User: What chemical problem does this site on the molybdopterin synthase catalytic subunit from Bacteroidota pose for a minibinder?

Reply: It mixes exposed aromatic and aliphatic side chains with charged and polar ones, so a binder must cover greasy surface without stripping water from charges it cannot pair. All structures and binding effects here are computational judgments from a predicted interface, not measurements.

User: Here are the sequences.

Target: MTHQILLSETALSIDETYQYLQDPEAGGICLFVGTIRNKNQHKDVEHLTMEAYSAMAKKQMERIANEAATQWPIRKISVSHRTGKLEIGDIAVIIGVCSVHRAEAFKACEWLIDTLKQEVPIWKNEFYTDGSAWLVPHP

Starting binder: EDDIKEDIKILKEFIKEIKKRAKKNGVKQSIIDELDNALDELDSIADEVDSSDDDDDDDDKDRLYKIMKKLVKLMNKIINQ

Predicted structure:
Amino acid sequence: MTHQILLSETALSIDETYQYLQDPEAGGICLFVGTIRNKNQHKDVEHLTMEAYSAMAKKQMERIANEAATQWPIRKISVSHRTGKLEIGDIAVIIGVCSVHRAEAFKACEWLIDTLKQEVPIWKNEFYTDGSAWLVPHP
Amino acid sequence: EDDIKEDIKILKEFIKEIKKRAKKNGVKQSIIDELDNALDELDSIADEVDSSDDDDDDDDKDRLYKIMKKLVKLMNKIINQ
């Protein structure tokens, strides 16, 4: 198993992730693309930042990629997370998995995004049009 | 090596941010106690790193990883309150 870990202040590329996951021995690729949506119930979001403790976040992202490979026969894993200022509709996170068969790709991809939310120190800081701000747990 | 000491510094600053938010939001004392326990353990690890050239670098990294997992969980509890 090989992996690619990225924390980036610039836009994440689905195509770059897909190209990394190419493997002539793999029959399944699963991608999860987490985007920024425009609603909480009572306030319009003006903009947001993704705040990361970057060195620890990268270490944790590498660790969870390795843990996924102990659970399923995965060939490649890509974990990419955006940091800094984002707008509505921007891609915040891309999880990519390739495996010989599709079932392992689905399982590992879901486990990776769930575990990232629990164990990687990255949070969304939402800034509202009324001048208020809110820190939200979000991969 | 210096990576462990830098990680300890980062974790201590993260604990300061968590405590600031916890006090503002009026969380349970047990959460504050867990944060203080994490600070104490970080100080213990720092003292061991300063006093030793021993083979326990992997053990120190595992302890830091466990602390990071706990801190992320505590922050999520405070945010969801």

How do they meet?

Reply: Binder helices 1 and 3 lie across the target's helical Met56, Lys59, Gln60, Arg63 and Glu119, loop residues Tyr53, Pro121 and Pro137, and strand residues Trp123 and Leu135. Each trial alters the parent, the best design so far. Substituted residues are the binder's, and the partners they touch are the target's.

User: The first trial changes Tyr65 to Arg and Met68 to Asp, on helix 3. What happens?

Reply: Tyr65 hydrogen-bonds to Arg63 and Glu119, while Met68 rests against Met56, Gln60 and Pro121. The variant ranks lower, with no reliable pose. Lost packing, or a new positive charge near the target's Arg63, may be responsible.

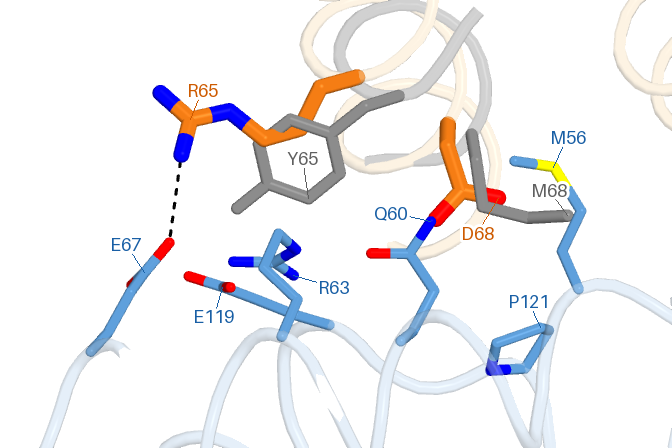
Tyr65 to Arg and Met68 to Asp near the target's Met56, Gln60 and Arg63, with old side chains gray, new ones orange and target residues blue. Dashes in these pictures mark polar contacts in a single prediction; the text follows the consensus of the predictions, so the two can differ.

User: What about Ile18 to Val on helix 1, with Asp60 to Leu on helix 3?

Reply: Neither has a lasting target contact. The ranking is essentially unchanged, and the parent stays. The replacements also make no lasting contact, which probably explains the indifference.

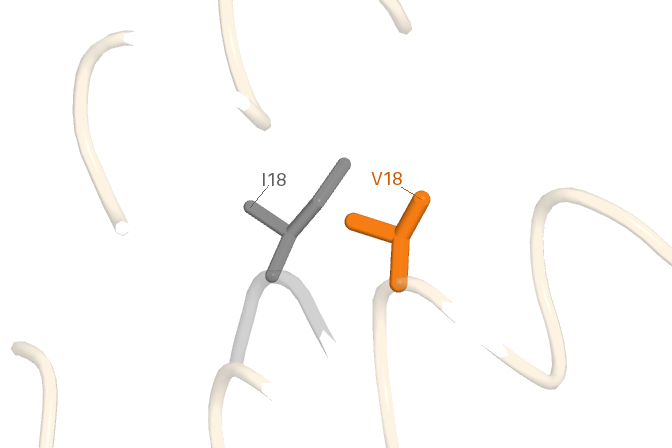
Ile18 to Val, with no target residue close enough to draw.

User: And Met75 to Leu with Asn76 to Trp?

Reply: On helix 3, Met75 leans on Trp123 and Asn76 hydrogen-bonds to it. This pair is predicted to improve binding greatly and is carried forward. Leu75 touches Tyr53, Pro121 and Trp123. Trp76 hydrogen-bonds to the Gln118 backbone and covers Val120, Pro121, Trp123, Pro137 and His138. An indole plausibly suits this patch by offering both a broad nonpolar face and a hydrogen-bond donor, though neither substitution is tested alone. The pose also shifts, bringing binder Ile18 against the target's Tyr53.

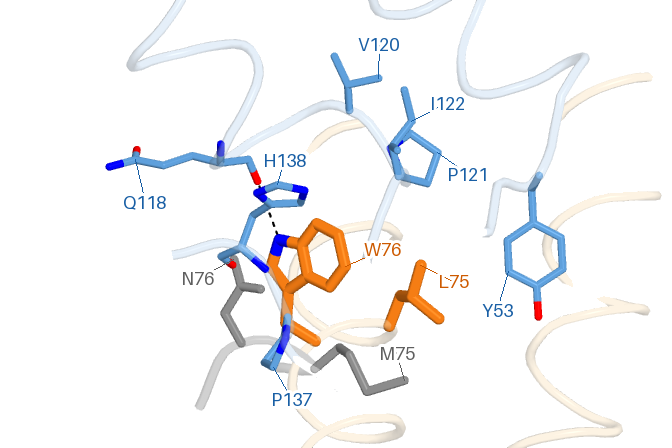
Met75 to Leu and Asn76 to Trp beside the target's Tyr53, Gln118, Pro121 and Pro137.

User: How do Glu17 to Gly and Val72 to Ala fare?

Reply: Glu17, on helix 1, touches Tyr53, and Val72, on helix 3, touches Glu119. The result is far inferior by the score and has no dependable pose. Both substitutions remove packing surface, and glycine may loosen the helix.

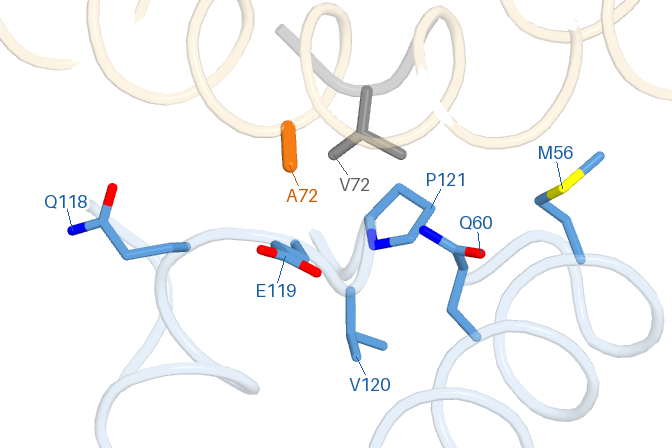
Val72 to Ala near the target's Glu119 and Pro121.

User: Asp7 to Phe with Ile79 to Ala?

Reply: Asp7, on helix 1, forms a salt bridge with Lys59. Ile79, near the end of helix 3, meets Trp123, Leu135 and Pro137. Predicted binding is much worse, and the placement is uncertain. Giving up the charge pair, the nonpolar cover or both could account for it.

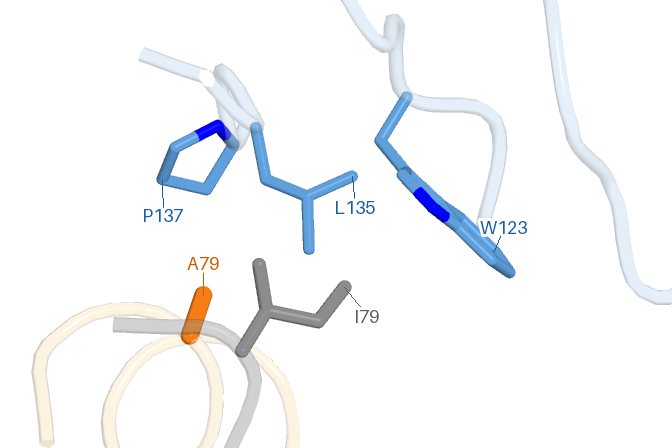
Ile79 to Ala, overlaid on the parent's pose, by the target's Trp123, Leu135 and Pro137.

User: What follows from Phe14 to Ile and Met68 to Thr?

Reply: Phe14, on helix 1, nestles against Tyr53, Met56 and Pro121, while Met68 now touches Met56, Lys59 and Gln60. The design ranks far lower, without a trustworthy pose. These shorter, beta-branched side chains may not reach the same surfaces.

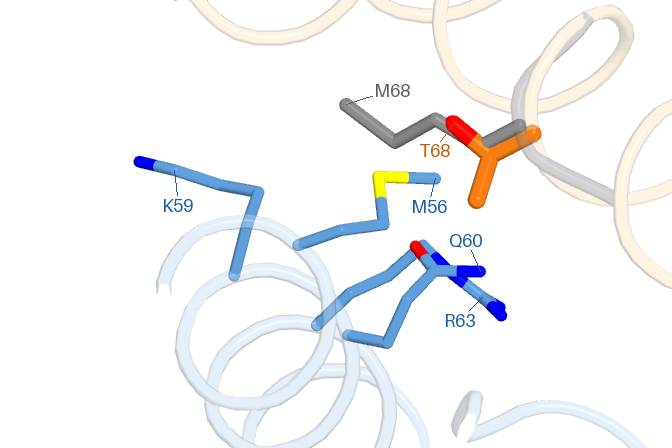
Met68 to Thr, overlaid on the parent's pose, by the target's Met56, Lys59 and Gln60.

User: Suppose Phe14 goes to Lys and Ile79 to Trp.

Reply: Both original residues sit on largely nonpolar surface, around Tyr53 and Trp123 respectively. The substitutions are predicted to impair binding severely, and no clear arrangement emerges. Lysine may bring an unpaired charge into the interface, and tryptophan may be too bulky here.

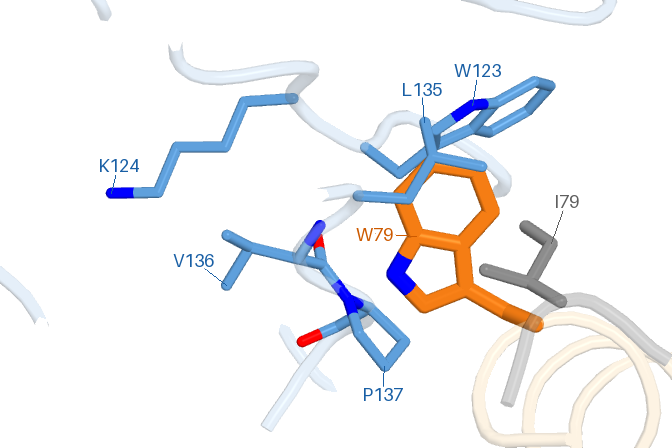
Ile79 to Trp, overlaid on the parent's pose, by the target's Trp123, Leu135 and Pro137.

User: And Phe14 to Tyr with Met68 to Tyr?

Reply: Phe14 and Met68 share Met56 as a partner. The double tyrosine ranks much lower and cannot be placed reliably. Perhaps the hydroxyl at 14 finds no partner, or a rigid ring cannot fit where flexible methionine does.

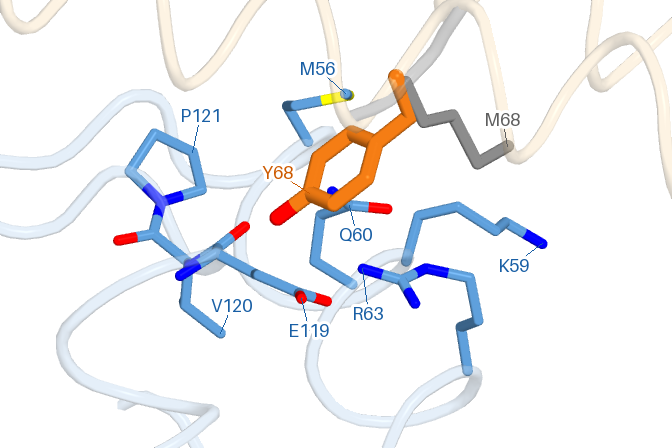
Met68 to Tyr, overlaid on the parent's pose, by the target's Met56, Gln60 and Arg63.

User: What about Arg21 to Ala and Leu75 to Pro?

Reply: Arg21, on helix 1, hydrogen-bonds to Tyr53, and Leu75 contacts Tyr53, Pro121 and Trp123. By the score this is greatly inferior, with the pose unresolved. Alanine cannot make that side-chain bond, and proline, lacking a backbone NH, probably disrupts helix 3.

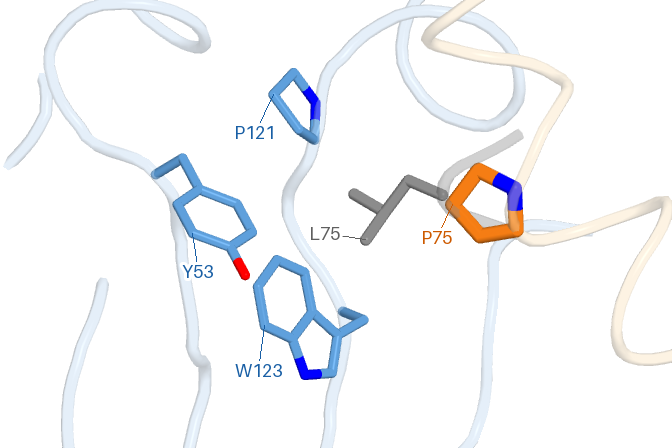
Leu75 to Pro, overlaid on the parent's pose, by the target's Tyr53, Pro121 and Trp123.

User: Val72 to Ile with Ile79 to Val?

Reply: Val72 abuts Glu119, and Ile79 covers the Leu135 patch. The variant is predicted to bind far worse and yields no convincing pose. Each substitution differs by just one carbon, so the fit may be exacting at one or both positions.

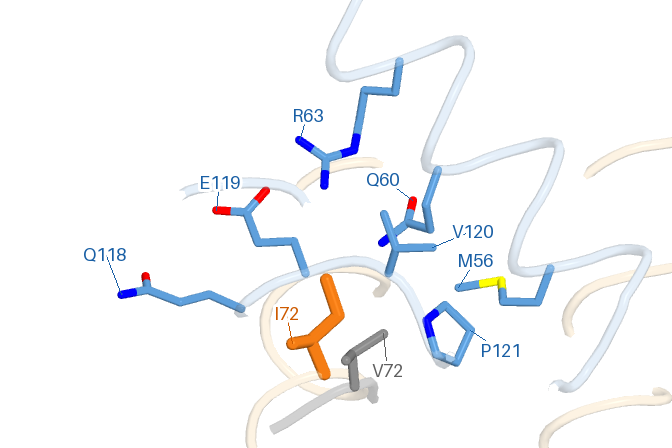
Val72 to Ile, overlaid on the parent's pose, by the target's Glu119 and Pro121.

User: How about Tyr65 to Thr and Asn80 to Ala?

Reply: Tyr65 now touches only Arg63, and Asn80, at the tip of helix 3, grazes Pro137. This design ranks higher and becomes the parent. Thr65 and Ala80 make the same contacts as their predecessors, so the contacts leave the gain unexplained.

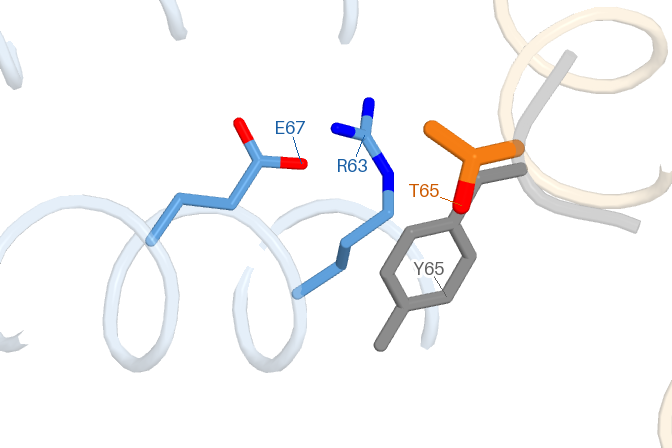
Tyr65 to Thr near the target's Arg63 and Glu67.

User: What do Phe14 to Met and Ile18 to Ser do?

Reply: Both originals lie against Tyr53, with Phe14 also reaching Met56 and Pro121. The ranking falls far lower. Met14 loses Pro121, and although Ser18 hydrogen-bonds to Tyr53, binder Arg21 no longer does. The new polar contact apparently cannot make up for the lost packing.

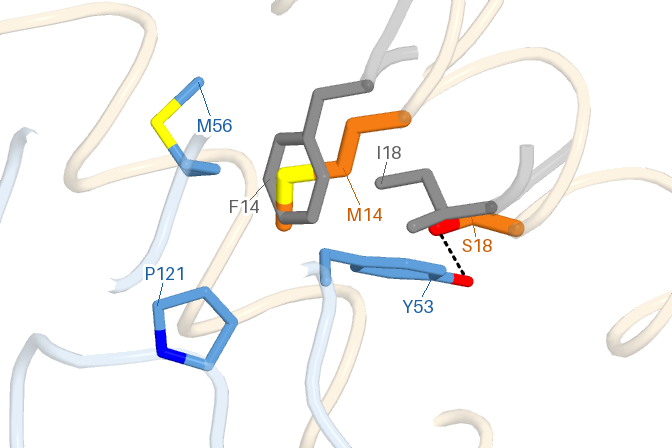
Phe14 to Met and Ile18 to Ser by the target's Tyr53, Met56 and Pro121.

User: And Ile18 to Ala with Val72 to Leu?

Reply: Ile18 rests on Tyr53 and Val72 on Glu119. The pair is predicted to impair binding sharply. Leu72 adds Pro121, but Ala18 only brushes Tyr53, and binder Arg21 again loses its hydrogen bond. Position 18 may need more nonpolar bulk, or leucine may crowd its neighbors.

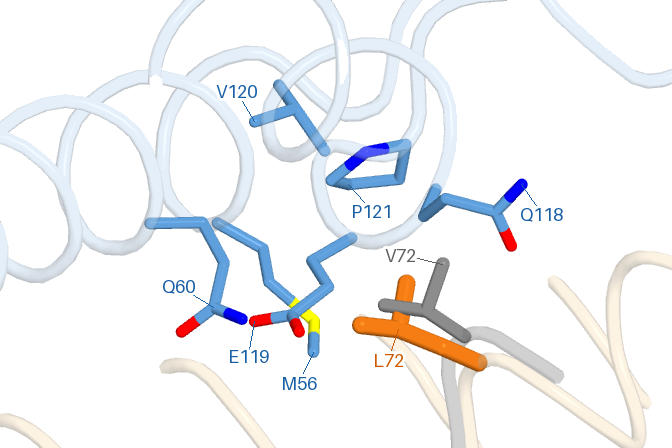
Val72 to Leu near the target's Glu119 and Pro121.

User: Ile18 to Val again, with Asp56 to Gln?

Reply: In this parent Ile18 touches Tyr53, while the binder's Asp56 sits in a loop without steady target contact. The two designs rank about level, so the parent is retained. Val18 still reaches Tyr53, suggesting that a smaller branched side chain suffices, and Gln56 stays uninvolved.

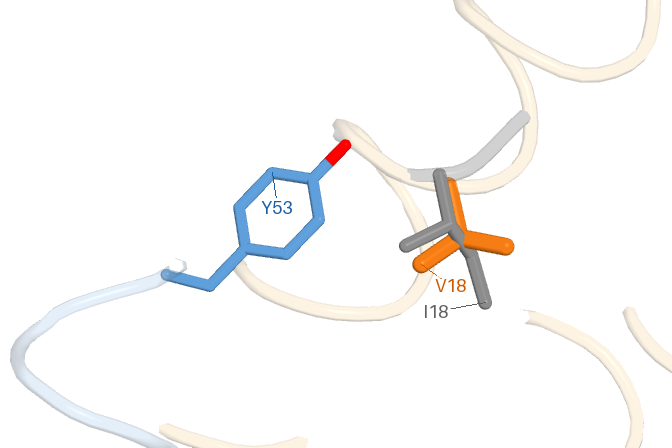
Ile18 to Val beside the target's Tyr53.

User: What about Glu17 to Ala and Val72 to Ser?

Reply: Their partners are Tyr53 and Glu119, respectively. Predicted binding hardly moves, and neither substitution is kept. Ala17 still touches Tyr53, while Ser72 hydrogen-bonds to Gln60 and the Glu119 backbone. Those bonds may offset reduced packing, which alanine at 72 cannot do, although the earlier Gly17 clouds that comparison.

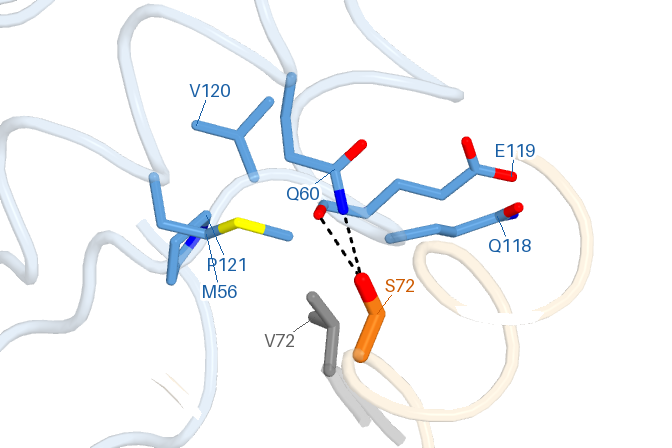
Val72 to Ser near the target's Gln60 and Glu119.

User: And Met68 to Asp with Ala80 to Phe?

Reply: Met68 lies along Met56, Lys59 and Gln60, and Ala80 scarcely meets Pro137. The variant is superior by the score and becomes the parent. Asp68 forms salt bridges with Lys59 and Arg63 and hydrogen-bonds to Gln60, while Phe80 covers Trp123, Leu135, Val136 and Pro137. A carboxylate seems well matched to this basic stretch. Its poor showing in the first trial may reflect the accompanying Arg65 or the earlier pose.

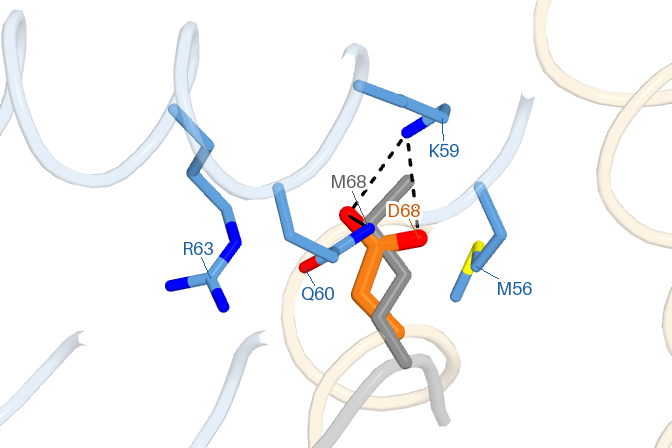
Met68 to Asp by the target's Lys59, Gln60 and Arg63.

User: What if Glu13 goes to Asp and Phe80 to Ala?

Reply: Glu13, on helix 1, has no persistent contact, whereas Phe80 spans the Trp123 and Pro137 patch. The variant ranks about the same, and the parent stands. Neither replacement holds a target contact, but binder Leu75 regains Trp123 and binder Trp76 regains Pro137. Phe80 thus looks dispensable, pointing to Asp68 as the likelier source of the preceding gain.

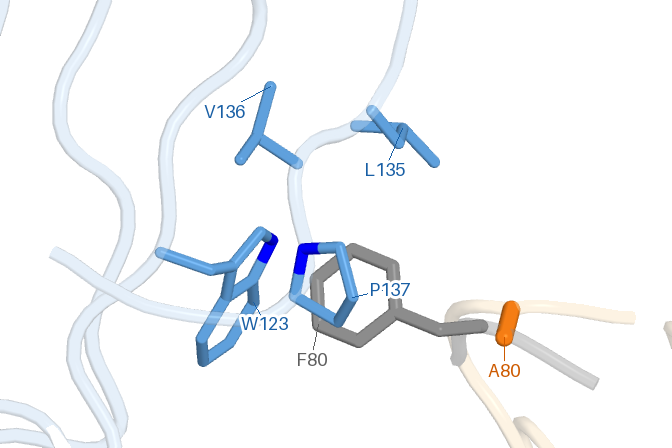
Phe80 to Ala near the target's Trp123, Leu135, Val136 and Pro137.

User: Which design comes out best overall?

Reply: The one carrying Thr65, Asp68, Leu75, Trp76 and Phe80. It ranks far higher than the start and has a confidently predicted interface.

Final binder: EDDIKEDIKILKEFIKEIKKRAKKNGVKQSIIDELDNALDELDSIADEVDSSDDDDDDDDKDRLTKIDKKLVKLLWKIIFQ

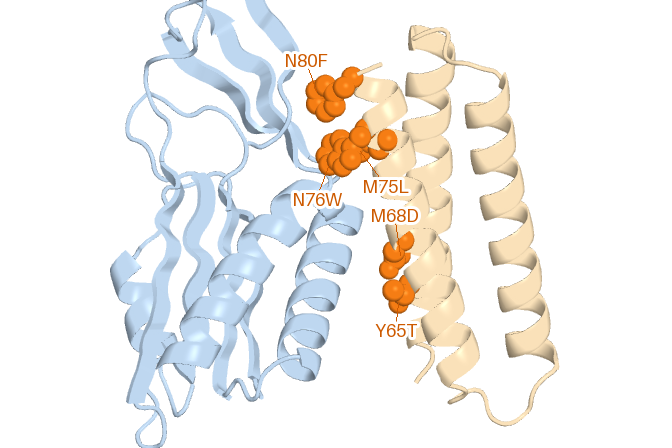
The final complex, with the target pale blue, the binder pale orange and side chains that differ from the start as orange spheres.

User: What does this target want from a binder?

Reply: The predictions favor nonpolar cover over the target's Tyr53, Pro121, Trp123 and Leu135, supplied by binder Phe14, Leu75, Trp76 and Ile79, with Trp76 also donating a backbone-directed hydrogen bond. Around the target's Tyr53, they favor isoleucine or valine at binder position 18 and the hydrogen bond from binder Arg21. Opposite the target's Lys59 and Arg63, they favor carboxylates, Asp7 and Asp68. Binder position 72 accepts valine or serine, 65 works with threonine, and 80 can be large or small.

Because the substitutions come in pairs, individual blame is tentative. Still, the predictions argue against replacing binder Phe14 or Ile79, shrinking position 18 below valine, enlarging 72, or putting glycine or proline into the contacting helices.